The site on this TGS domain-containing protein from Gemmatimonadota posed a mixed chemical problem. Several arginines, with long aliphatic stems and charged tips, lay among hydrophobic strand residues and glycine-containing loops, so an antibody Fv had to reconcile charge, nonpolar surface and exposed backbone. All structures and binding effects described here were predicted computationally, and none was measured.

Target sequence: MSEAVRIYINGKPLDVEPTATALEAVAVWDETQADAIRSGERMITDSRGIQTANDTVVHNGAIFRIVRARQTAGDDSDYDSL

Starting Fv: VH: QVQLQESGPGLVKPSETLSLTCTVSGGSVSDSIPLWGWIRQPPGKGLEWIGSIFYDGVTLYNPSLKSRVTISVDTSKNQFSLKMNSMTAADTAVYYCARLNDTYDPDDEYYEYIGFDYWGQGTLVTVSS VL: QSALTQPPSVSGAPGQRVAISCTGSSANIGAGYAVHWYQQLPRTAPKLLIYGNSNRPSGVPDRFSGSQSGTSASLVITGLQPEDEADYFCQSYDRSLNADVFGTGTKVTVL

Predicted starting complex, target first:
């Protein structure tokens, strides 16, 4: 039996389908934030600040944070954002 | 200032269930940002994270312990609790409750990750027949 | 499984410099997860000493410093004081375990 899972986006709870991706869950939560992620202005991280792939499937208790996108820390060279 | 205090029995028989409570003062377990965690330390050994709980009751567990651990929160008493089933001598340890904290920086629109910033004094739990 | 490994002990005379390594893996420190450090005085609870690799909480002297490179981190104590004699633990997150992980611990002895 498929049941909704509870996740957290910026500390606020959301119940989503267990098949939802991280980006799909953000879109349910706030479409403006989802647009910012699609444009590369913002990114999704886990509870410890490491980027989560937009297509990661959610699980119960998953923590997502929407933050300003950044280059790799301390490297001023040739990192290309996609 | 946040203070945490563990309470519960110091002696548990093998195969029985440990039950500990952490009372929070100077702060609230209903806060939506921090997680409330349990960590243990066998005598003379290192620290092991057991699990953490959100204000609304959702839990995260150490995978090696998950099958026998339950963490709960009681917001009306400003407490969170640990139950650990099937105790053995290997579970003899000092048990700590602690706050796992972070903060949001609105100027940078980013989170600052702080770690376990407040700890209880710890309570020794001995598993002995 | 992934763990954070520290030397069991280091020692120094008052005023000297000691360094404590914390060796991790690509699943924790190498994945970019921050390293926190805790000081544990005898028979007391751990106390947060360094967070986010290199930040000192209020009240921690500037002779304590942290750094991270690759899959490892380091805590440095300069101007070693007798009150620095304690156990020191690093801590990070491990994405393969979905768990907070602590280092094996280092006893600092002041000679």

Heavy- and light-chain residues carry the prefixes H: and L:, and target residues carry none. Numbering runs sequentially along each chain, without an antibody scheme. Each variant was built on and compared with the baseline, the best design up to that point.

The first variant was H:L35I+H:P106D+H:Y111V. In CDR-H3, H:Y111 had hydrogen-bonded to N10 and lain against R65 and V67, while H:P106 had no stable contact; H:L35 in CDR-H1 had grazed I63. Taken together, the edits appeared to disfavor predicted binding strongly. H:I35 and H:D106 added no contacts, H:V111 only brushed R65 and V67, and nearby H:E109 lost its bonds to R42 and R68. Valine was probably too short to replace the ring, though the other edits may have contributed.

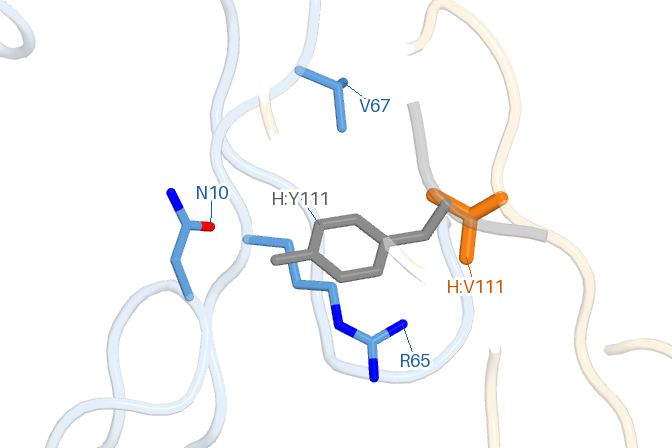
H:Y111V beside N10, R65 and V67, with the old side chain in gray, the new one in orange and target residues in blue. Throughout, dashed lines are the polar contacts of just the one model drawn; the discussion ignores those that don't recur across predictions.

H:F54L+H:V58F altered two CDR-H2 residues that had rested on Y8, with H:F54 also touching I63. Predicted affinity was essentially flat, and the baseline was kept. H:L54 preserved both contacts, and H:F58 extended from Y8 to N60 and G61. Leucine apparently sufficed as a hydrophobic partner at H:54, but the pair's wider coverage brought no net benefit.

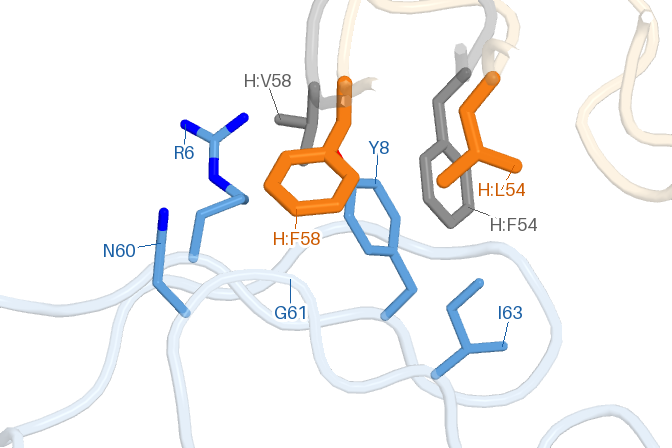
H:V58F and H:F54L near R6, Y8, N60, G61 and I63.

H:Y55R+H:V58F+H:L60Y also lay in CDR-H2. H:V58 had contacted Y8, whereas H:Y55 had only skimmed G11 and P13, and H:L60 had skimmed G61 and I63. The variant was classed as affinity-enhancing in the model and became the baseline. H:R55 and H:Y60 hydrogen-bonded to the backbones of G11 and G61, respectively, and H:F58 covered N60 and G61, although H:Y111 lost its bond to N10. Glycine leaves its backbone accessible, which plausibly rewarded side chains with enough reach and a polar tip.

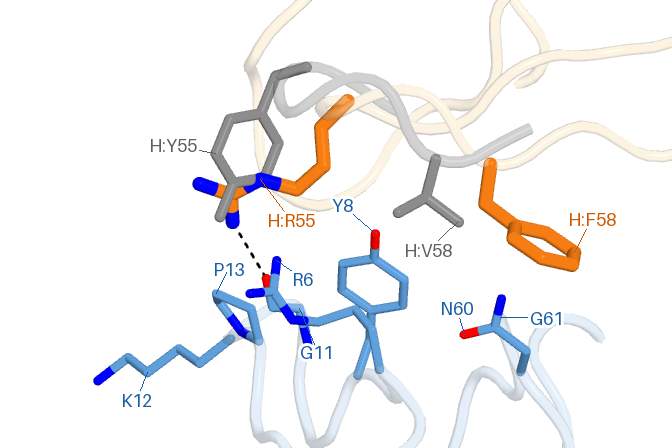
H:V58F and H:Y55R near Y8, G11, P13, N60 and G61.

In H:F58A+H:E109Q+L:D100W, the edits replaced the ring over N60 and G61 and two acids. H:E109 had formed salt bridges with R42 and R68 and a backbone-to-backbone hydrogen bond with R68; L:D100 in CDR-L3 had paired with R48. The combination severely compromised predicted affinity. No reliable binding pose emerged, so new contacts could not be assigned. Neither glutamine nor tryptophan can balance an arginine's charge, a plausible cause that could not be separated from the loss of the ring.

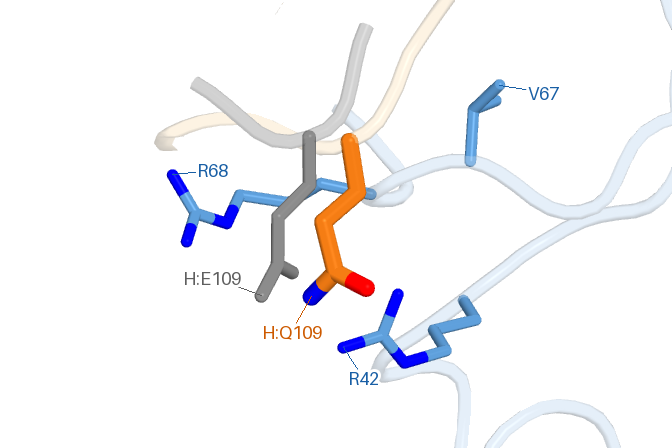
H:E109Q beside R42, V67 and R68, with the variant superimposed on the baseline pose.

H:R55Y+H:F58S+H:P106E changed the arginine bonded to G11, the phenylalanine over N60 and G61, and a proline without steady contacts. The likely effect, as modelled, was much weaker binding. H:Y55 still bonded to G11, H:S58 touched only Y8, and H:E106 grazed N10. The pose shifted, breaking the salt bridge from H:D56 to R6 and the backbone bond from H:E109 to R68. Shrinking H:58 may have removed a support, or replacing the proline may have loosened CDR-H3.

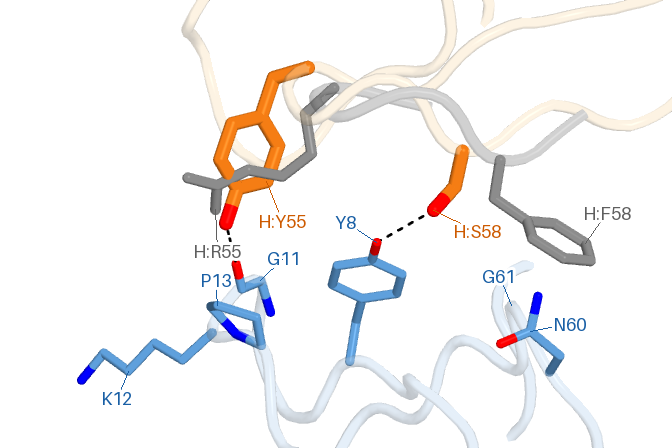
H:F58S and H:R55Y near Y8, G11, P13, N60 and G61.

Next came H:D56L+H:D108G+L:Y33F. H:D56 had paired with R6 and hydrogen-bonded to Y8, and the H:D108 backbone had bonded to R68. L:Y33 in CDR-L1 had hydrogen-bonded to D46 while lying against R48 and I50. The set seemed to hurt predicted binding badly. The model found no dependable pose. Removing a carboxylate and a hydroxyl presumably cost polar anchors on both chains, while glycine may have made CDR-H3 more flexible.

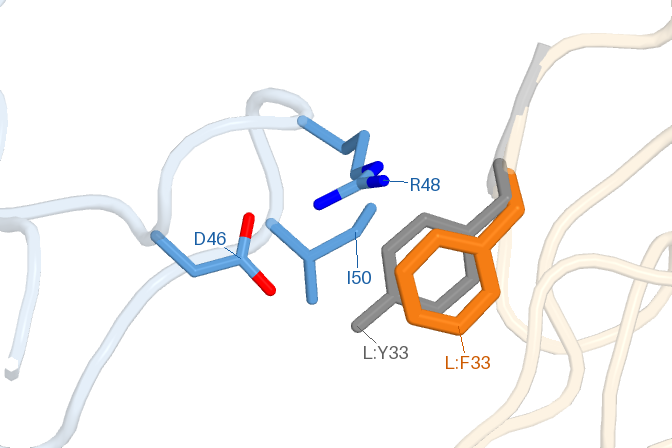
L:Y33F beside D46, R48 and I50, with the variant superimposed on the baseline pose.

H:F54L+H:D102V+H:E112Y replaced the ring on Y8 and I63 and two CDR-H3 acids: H:D102, salt-bridged to R65, and H:E112, which had no stable partner. As a group, these edits appeared to favor predicted binding and were carried forward. H:L54 stayed on Y8, H:V102 only brushed R65, and H:Y112 made no steady contact. Meanwhile H:Y111 regained its bond to N10, H:Y113 settled against R65, and H:R55 released G11. The R65 salt bridge was thus dispensable in this setting, and the gain may have come indirectly, through better seating of the neighboring rings.

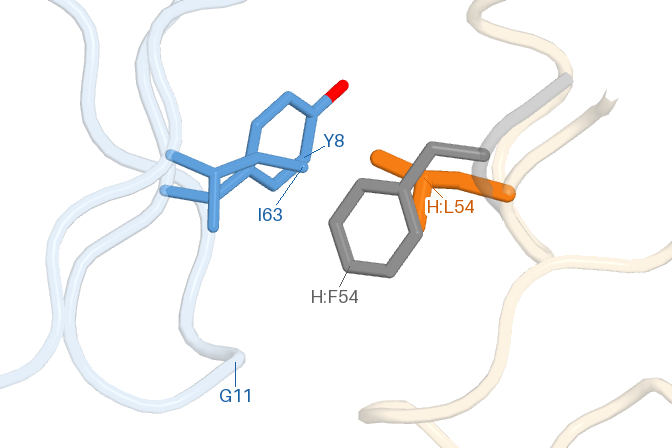
H:F54L beside Y8, G11 and I63.

H:D56Q+H:L100F altered the aspartate that held R6 and Y8 and a CDR-H3 leucine at the edge of R48. Predicted affinity went sharply down. H:F100 packed against R48, but H:Q56 had no steady contact, and in the shifted pose H:Y60 lost G61. A neutral amide probably could not replace the charged anchor, although the bulkier H:F100 might also have displaced the Fv.

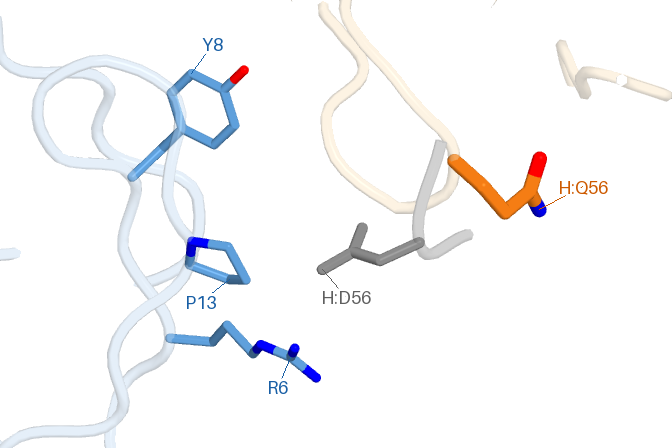
H:D56Q beside R6, Y8 and P13.

H:L54V+H:F58L+H:Y60I reduced three CDR-H2 side chains. H:L54 had touched Y8, H:F58 had spanned Y8, N60 and G61, and H:Y60 had bonded to G61 while covering I63. The prediction classed this variant as strongly affinity-reducing. H:L58 still contacted Y8, G61 and I63, but H:V54 lost contact and H:I60 hardly reached I63. Unedited H:D56 also lost its bonds to R6 and Y8, suggesting that the surrounding packing had helped to position it.

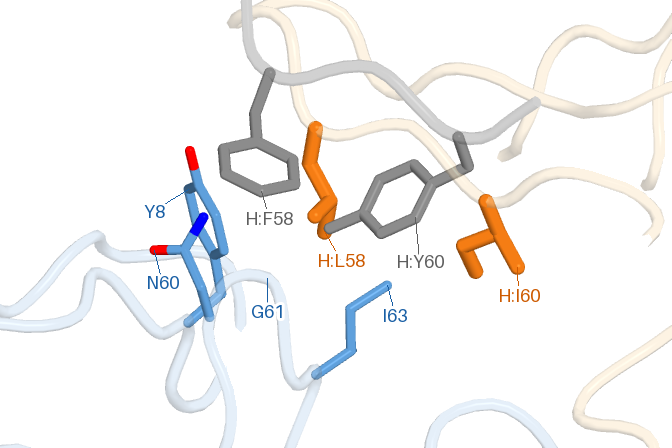
H:F58L and H:Y60I near Y8, N60, G61 and I63.

H:L35N+H:L54F+H:Y60F changed a leucine that grazed R48, the leucine on Y8 and the tyrosine bonded to G61. These edits greatly compromised computed affinity. The Fv moved: H:N35 hydrogen-bonded to S47, H:F54 lay on S47 and I63, and H:F60 relocated to D46 and R48, while H:D56 lost its bonds to R6 and Y8. Because phenylalanine had been tolerated at H:54, the missing H:60 hydroxyl or the new polar group at H:35 was the likelier cause.

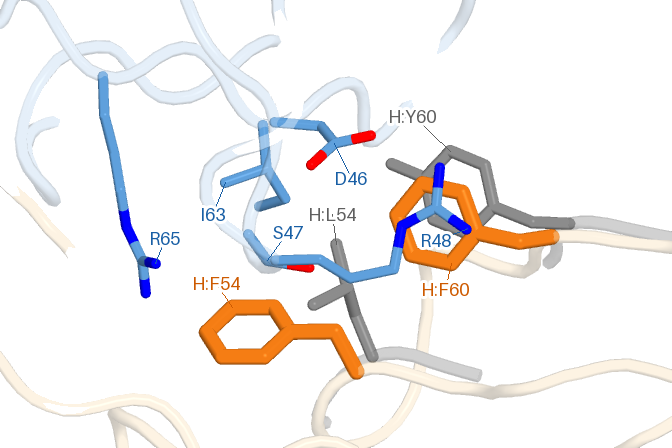
H:Y60F and H:L54F near D46, S47, R48, I63 and R65, with the baseline binder superimposed on the variant's pose.

H:L100M+L:Y33P edited two residues near R48. H:L100 had made only marginal contact, whereas L:Y33 had engaged D46, R48 and I50. The expected effect was far weaker binding. No pose could be assigned with confidence. Methionine was a fairly conservative replacement, so suspicion fell on proline, which removed both ring and hydroxyl and could have distorted CDR-L1.

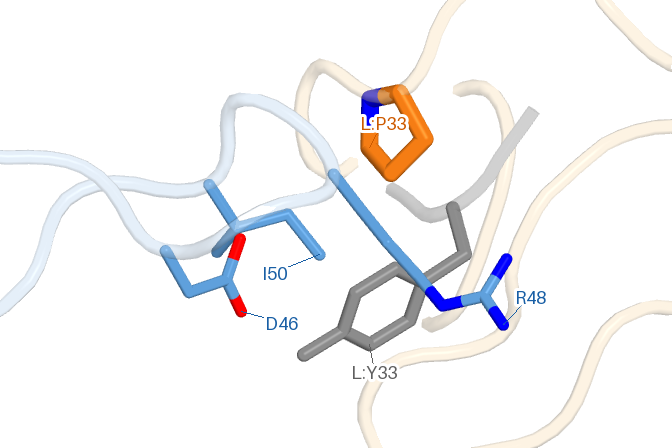
L:Y33P beside D46, R48 and I50.

H:Y60R+H:Y110V replaced the tyrosine on G61 and I63 and a CDR-H3 tyrosine that had covered M43, V67 and R70. In the model, the pair seemed to hurt binding substantially. H:R60 only skimmed H59, G61 and A62 of the target, H:V110 made no steady contact, and H:D56 again lost its polar bonds. Neither a flexible cation nor a short branched side chain appeared to reproduce the broad surface of a ring.

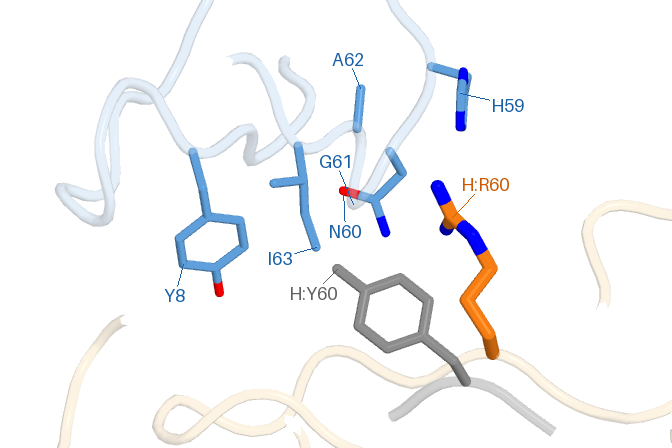
H:Y60R near Y8, N60, G61, A62 and I63.

In H:R55Y+H:Y111F, the arginine no longer had a stable contact, while the tyrosine had hydrogen-bonded to N10 and packed against N10, R65 and V67. Taken together, the edits appeared to favor predicted binding, and the variant became the baseline. H:F111 kept all three packing contacts without the hydroxyl, H:Y55 lightly touched Y8, G11 and P13, and the H:D107 backbone gained a bond to R68. The ring therefore seemed to be the useful part of H:111. Removing an unpaired cation near an arginine-rich surface may also have helped.

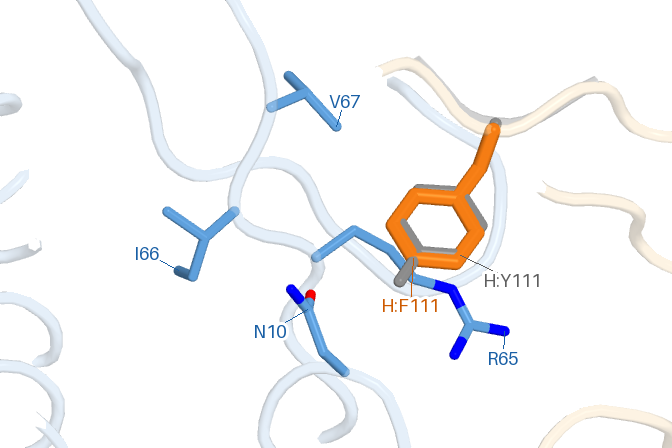
H:Y111F beside N10, R65, I66 and V67.

H:Y60F+H:F111Y+H:Y112P changed the G61 hydrogen-bond partner, the ring on N10, R65 and V67, and a tyrosine that grazed R70. Computed affinity fell steeply. H:F60 retained only I63, H:Y111 exchanged its packing for a backbone bond to R65, and H:P112 lay on R48 and G49. H:E109 lost R42 and R68, although H:D107 and H:D108 formed bonds to R68. Tyrosine had served at H:111 before, so the damage more probably came from proline reshaping CDR-H3 or from the lost H:60 hydroxyl.

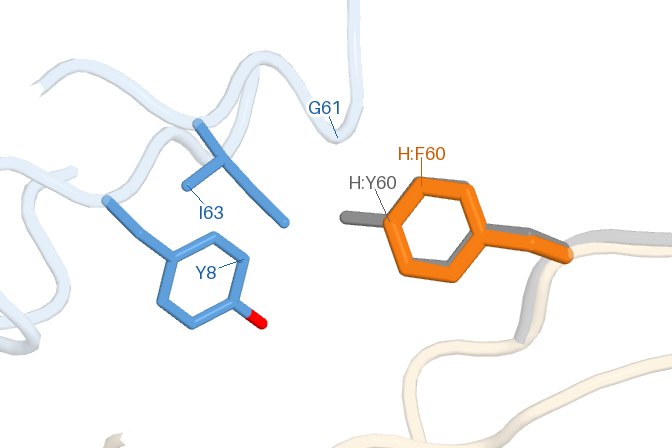
H:Y60F beside Y8, G61 and I63.

H:S32I+H:Y60Q+L:Y33V replaced a CDR-H1 serine resting on G11 and the tyrosines bonded to G61 and D46. The variant was classed as markedly affinity-reducing in the prediction. In a shifted pose, H:I32 still met G11, H:Q60 merely brushed R48 and I63, and L:V33 kept only I50. A new salt bridge from L:R95 to D46 did not compensate. Glutamine's behavior suggested that polarity without a ring was insufficient at H:60.

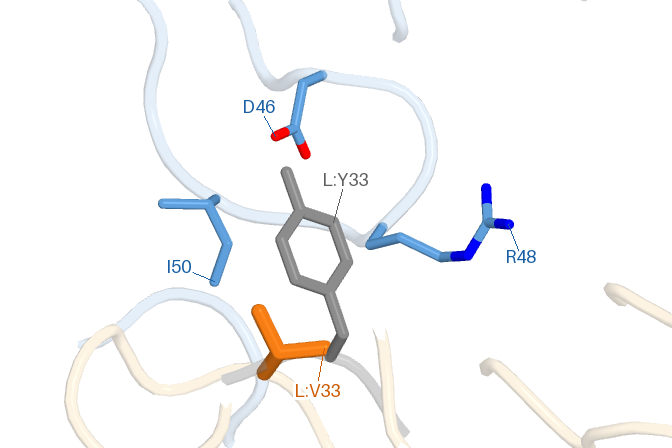
L:Y33V beside D46, R48 and I50.

H:L54I+H:D56Y+L:Y93L altered the leucine on Y8, the aspartate bonded to R6 and Y8, and a CDR-L3 tyrosine lying against R48. The combination heavily compromised predicted affinity. The pose moved, leaving H:I54 on I63, H:Y56 on Y8 and I63, and L:L93 on R48 and I50, while H:F58 lost Y8 and N60. All three new residues found packing partners, but packing apparently could not supply the directional hold of the aspartate.

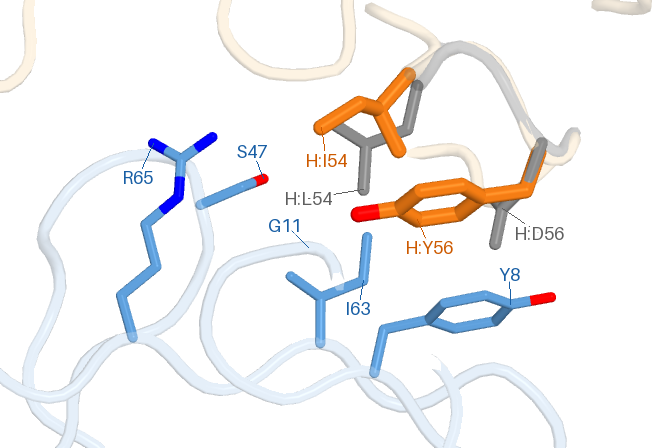
H:D56Y and H:L54I near Y8, G11, S47, I63 and R65, with the baseline binder superimposed on the variant's pose.

H:F111I+L:Y33I exchanged two rings for isoleucine. H:F111 had covered N10, R65 and V67, and L:Y33 had engaged D46, R48 and I50. The likely effect, by computation, was much weaker binding. H:I111 contacted G49, R65 and V67, and L:I33 kept R48 and I50 but lost D46. The pose shifted, and both H:D107 and H:E109 lost their bonds to R68. Hydrophobicity alone seemed inadequate, although the two edits could not be weighed separately.

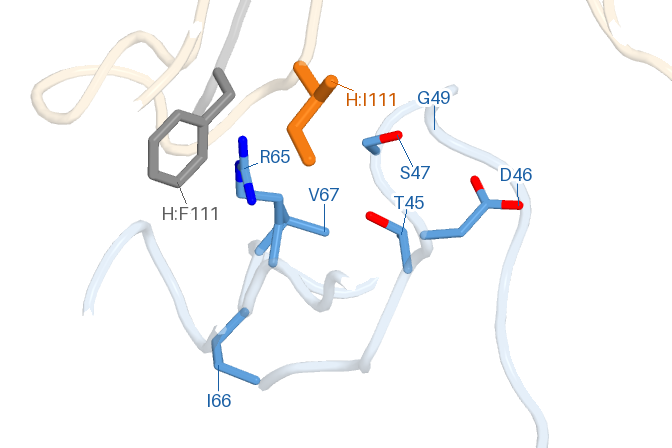
H:F111I near S47, G49, R65, I66 and V67.

The best design overall was the baseline established by H:R55Y+H:Y111F. It differed from the start by H:F54L+H:V58F+H:L60Y+H:D102V+H:Y111F+H:E112Y, with H:55 restored to tyrosine. Its interface was modelled with confidence, and its predicted binding was far better than that of the starting Fv.

Final Fv: VH: QVQLQESGPGLVKPSETLSLTCTVSGGSVSDSIPLWGWIRQPPGKGLEWIGSILYDGFTYYNPSLKSRVTISVDTSKNQFSLKMNSMTAADTAVYYCARLNVTYDPDDEYFYYIGFDYWGQGTLVTVSS VL: QSALTQPPSVSGAPGQRVAISCTGSSANIGAGYAVHWYQQLPRTAPKLLIYGNSNRPSGVPDRFSGSQSGTSASLVITGLQPEDEADYFCQSYDRSLNADVFGTGTKVTVL

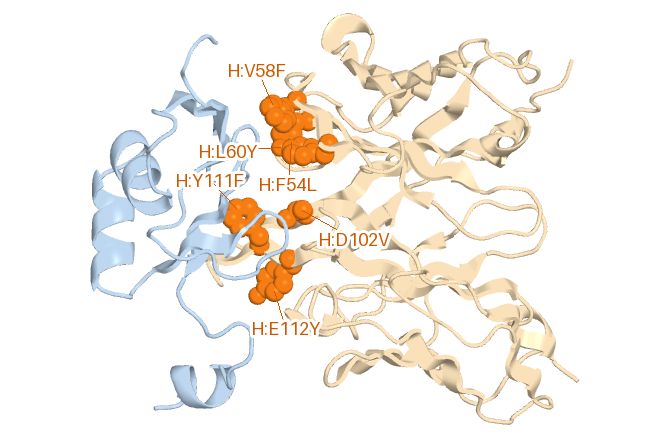
The whole final complex, with the target in pale blue, the binder in pale orange and side chains that differ from the start as orange spheres.

Because every variant combined edits, the preferences at single positions remained inferences. The predictions favored acids at three sites: H:D56 against R6 and Y8, H:E109 against R42 and R68, and L:D100 against R48. Not every arginine needed one, since R65 was well served by aromatic packing. They favored tyrosine where both ring and hydroxyl could find partners, at H:60 for G61 and I63 and at L:33 for D46, R48 and I50. Rings also suited H:58 over Y8, N60 and G61, H:110 over M43, V67 and R70, and H:111 over N10, R65 and V67, where phenylalanine sufficed. Leucine or phenylalanine fitted H:54 beside Y8, and H:Y113 and L:Y93 completed the packing around R48. The changes to avoid, according to the predictions, were neutralizing the three anchoring acids, replacing interface rings with small or branched side chains, removing the H:60 or L:33 hydroxyl, and introducing proline into the contact loops. New contacts gained by shifting the pose never made up for the anchors that were lost.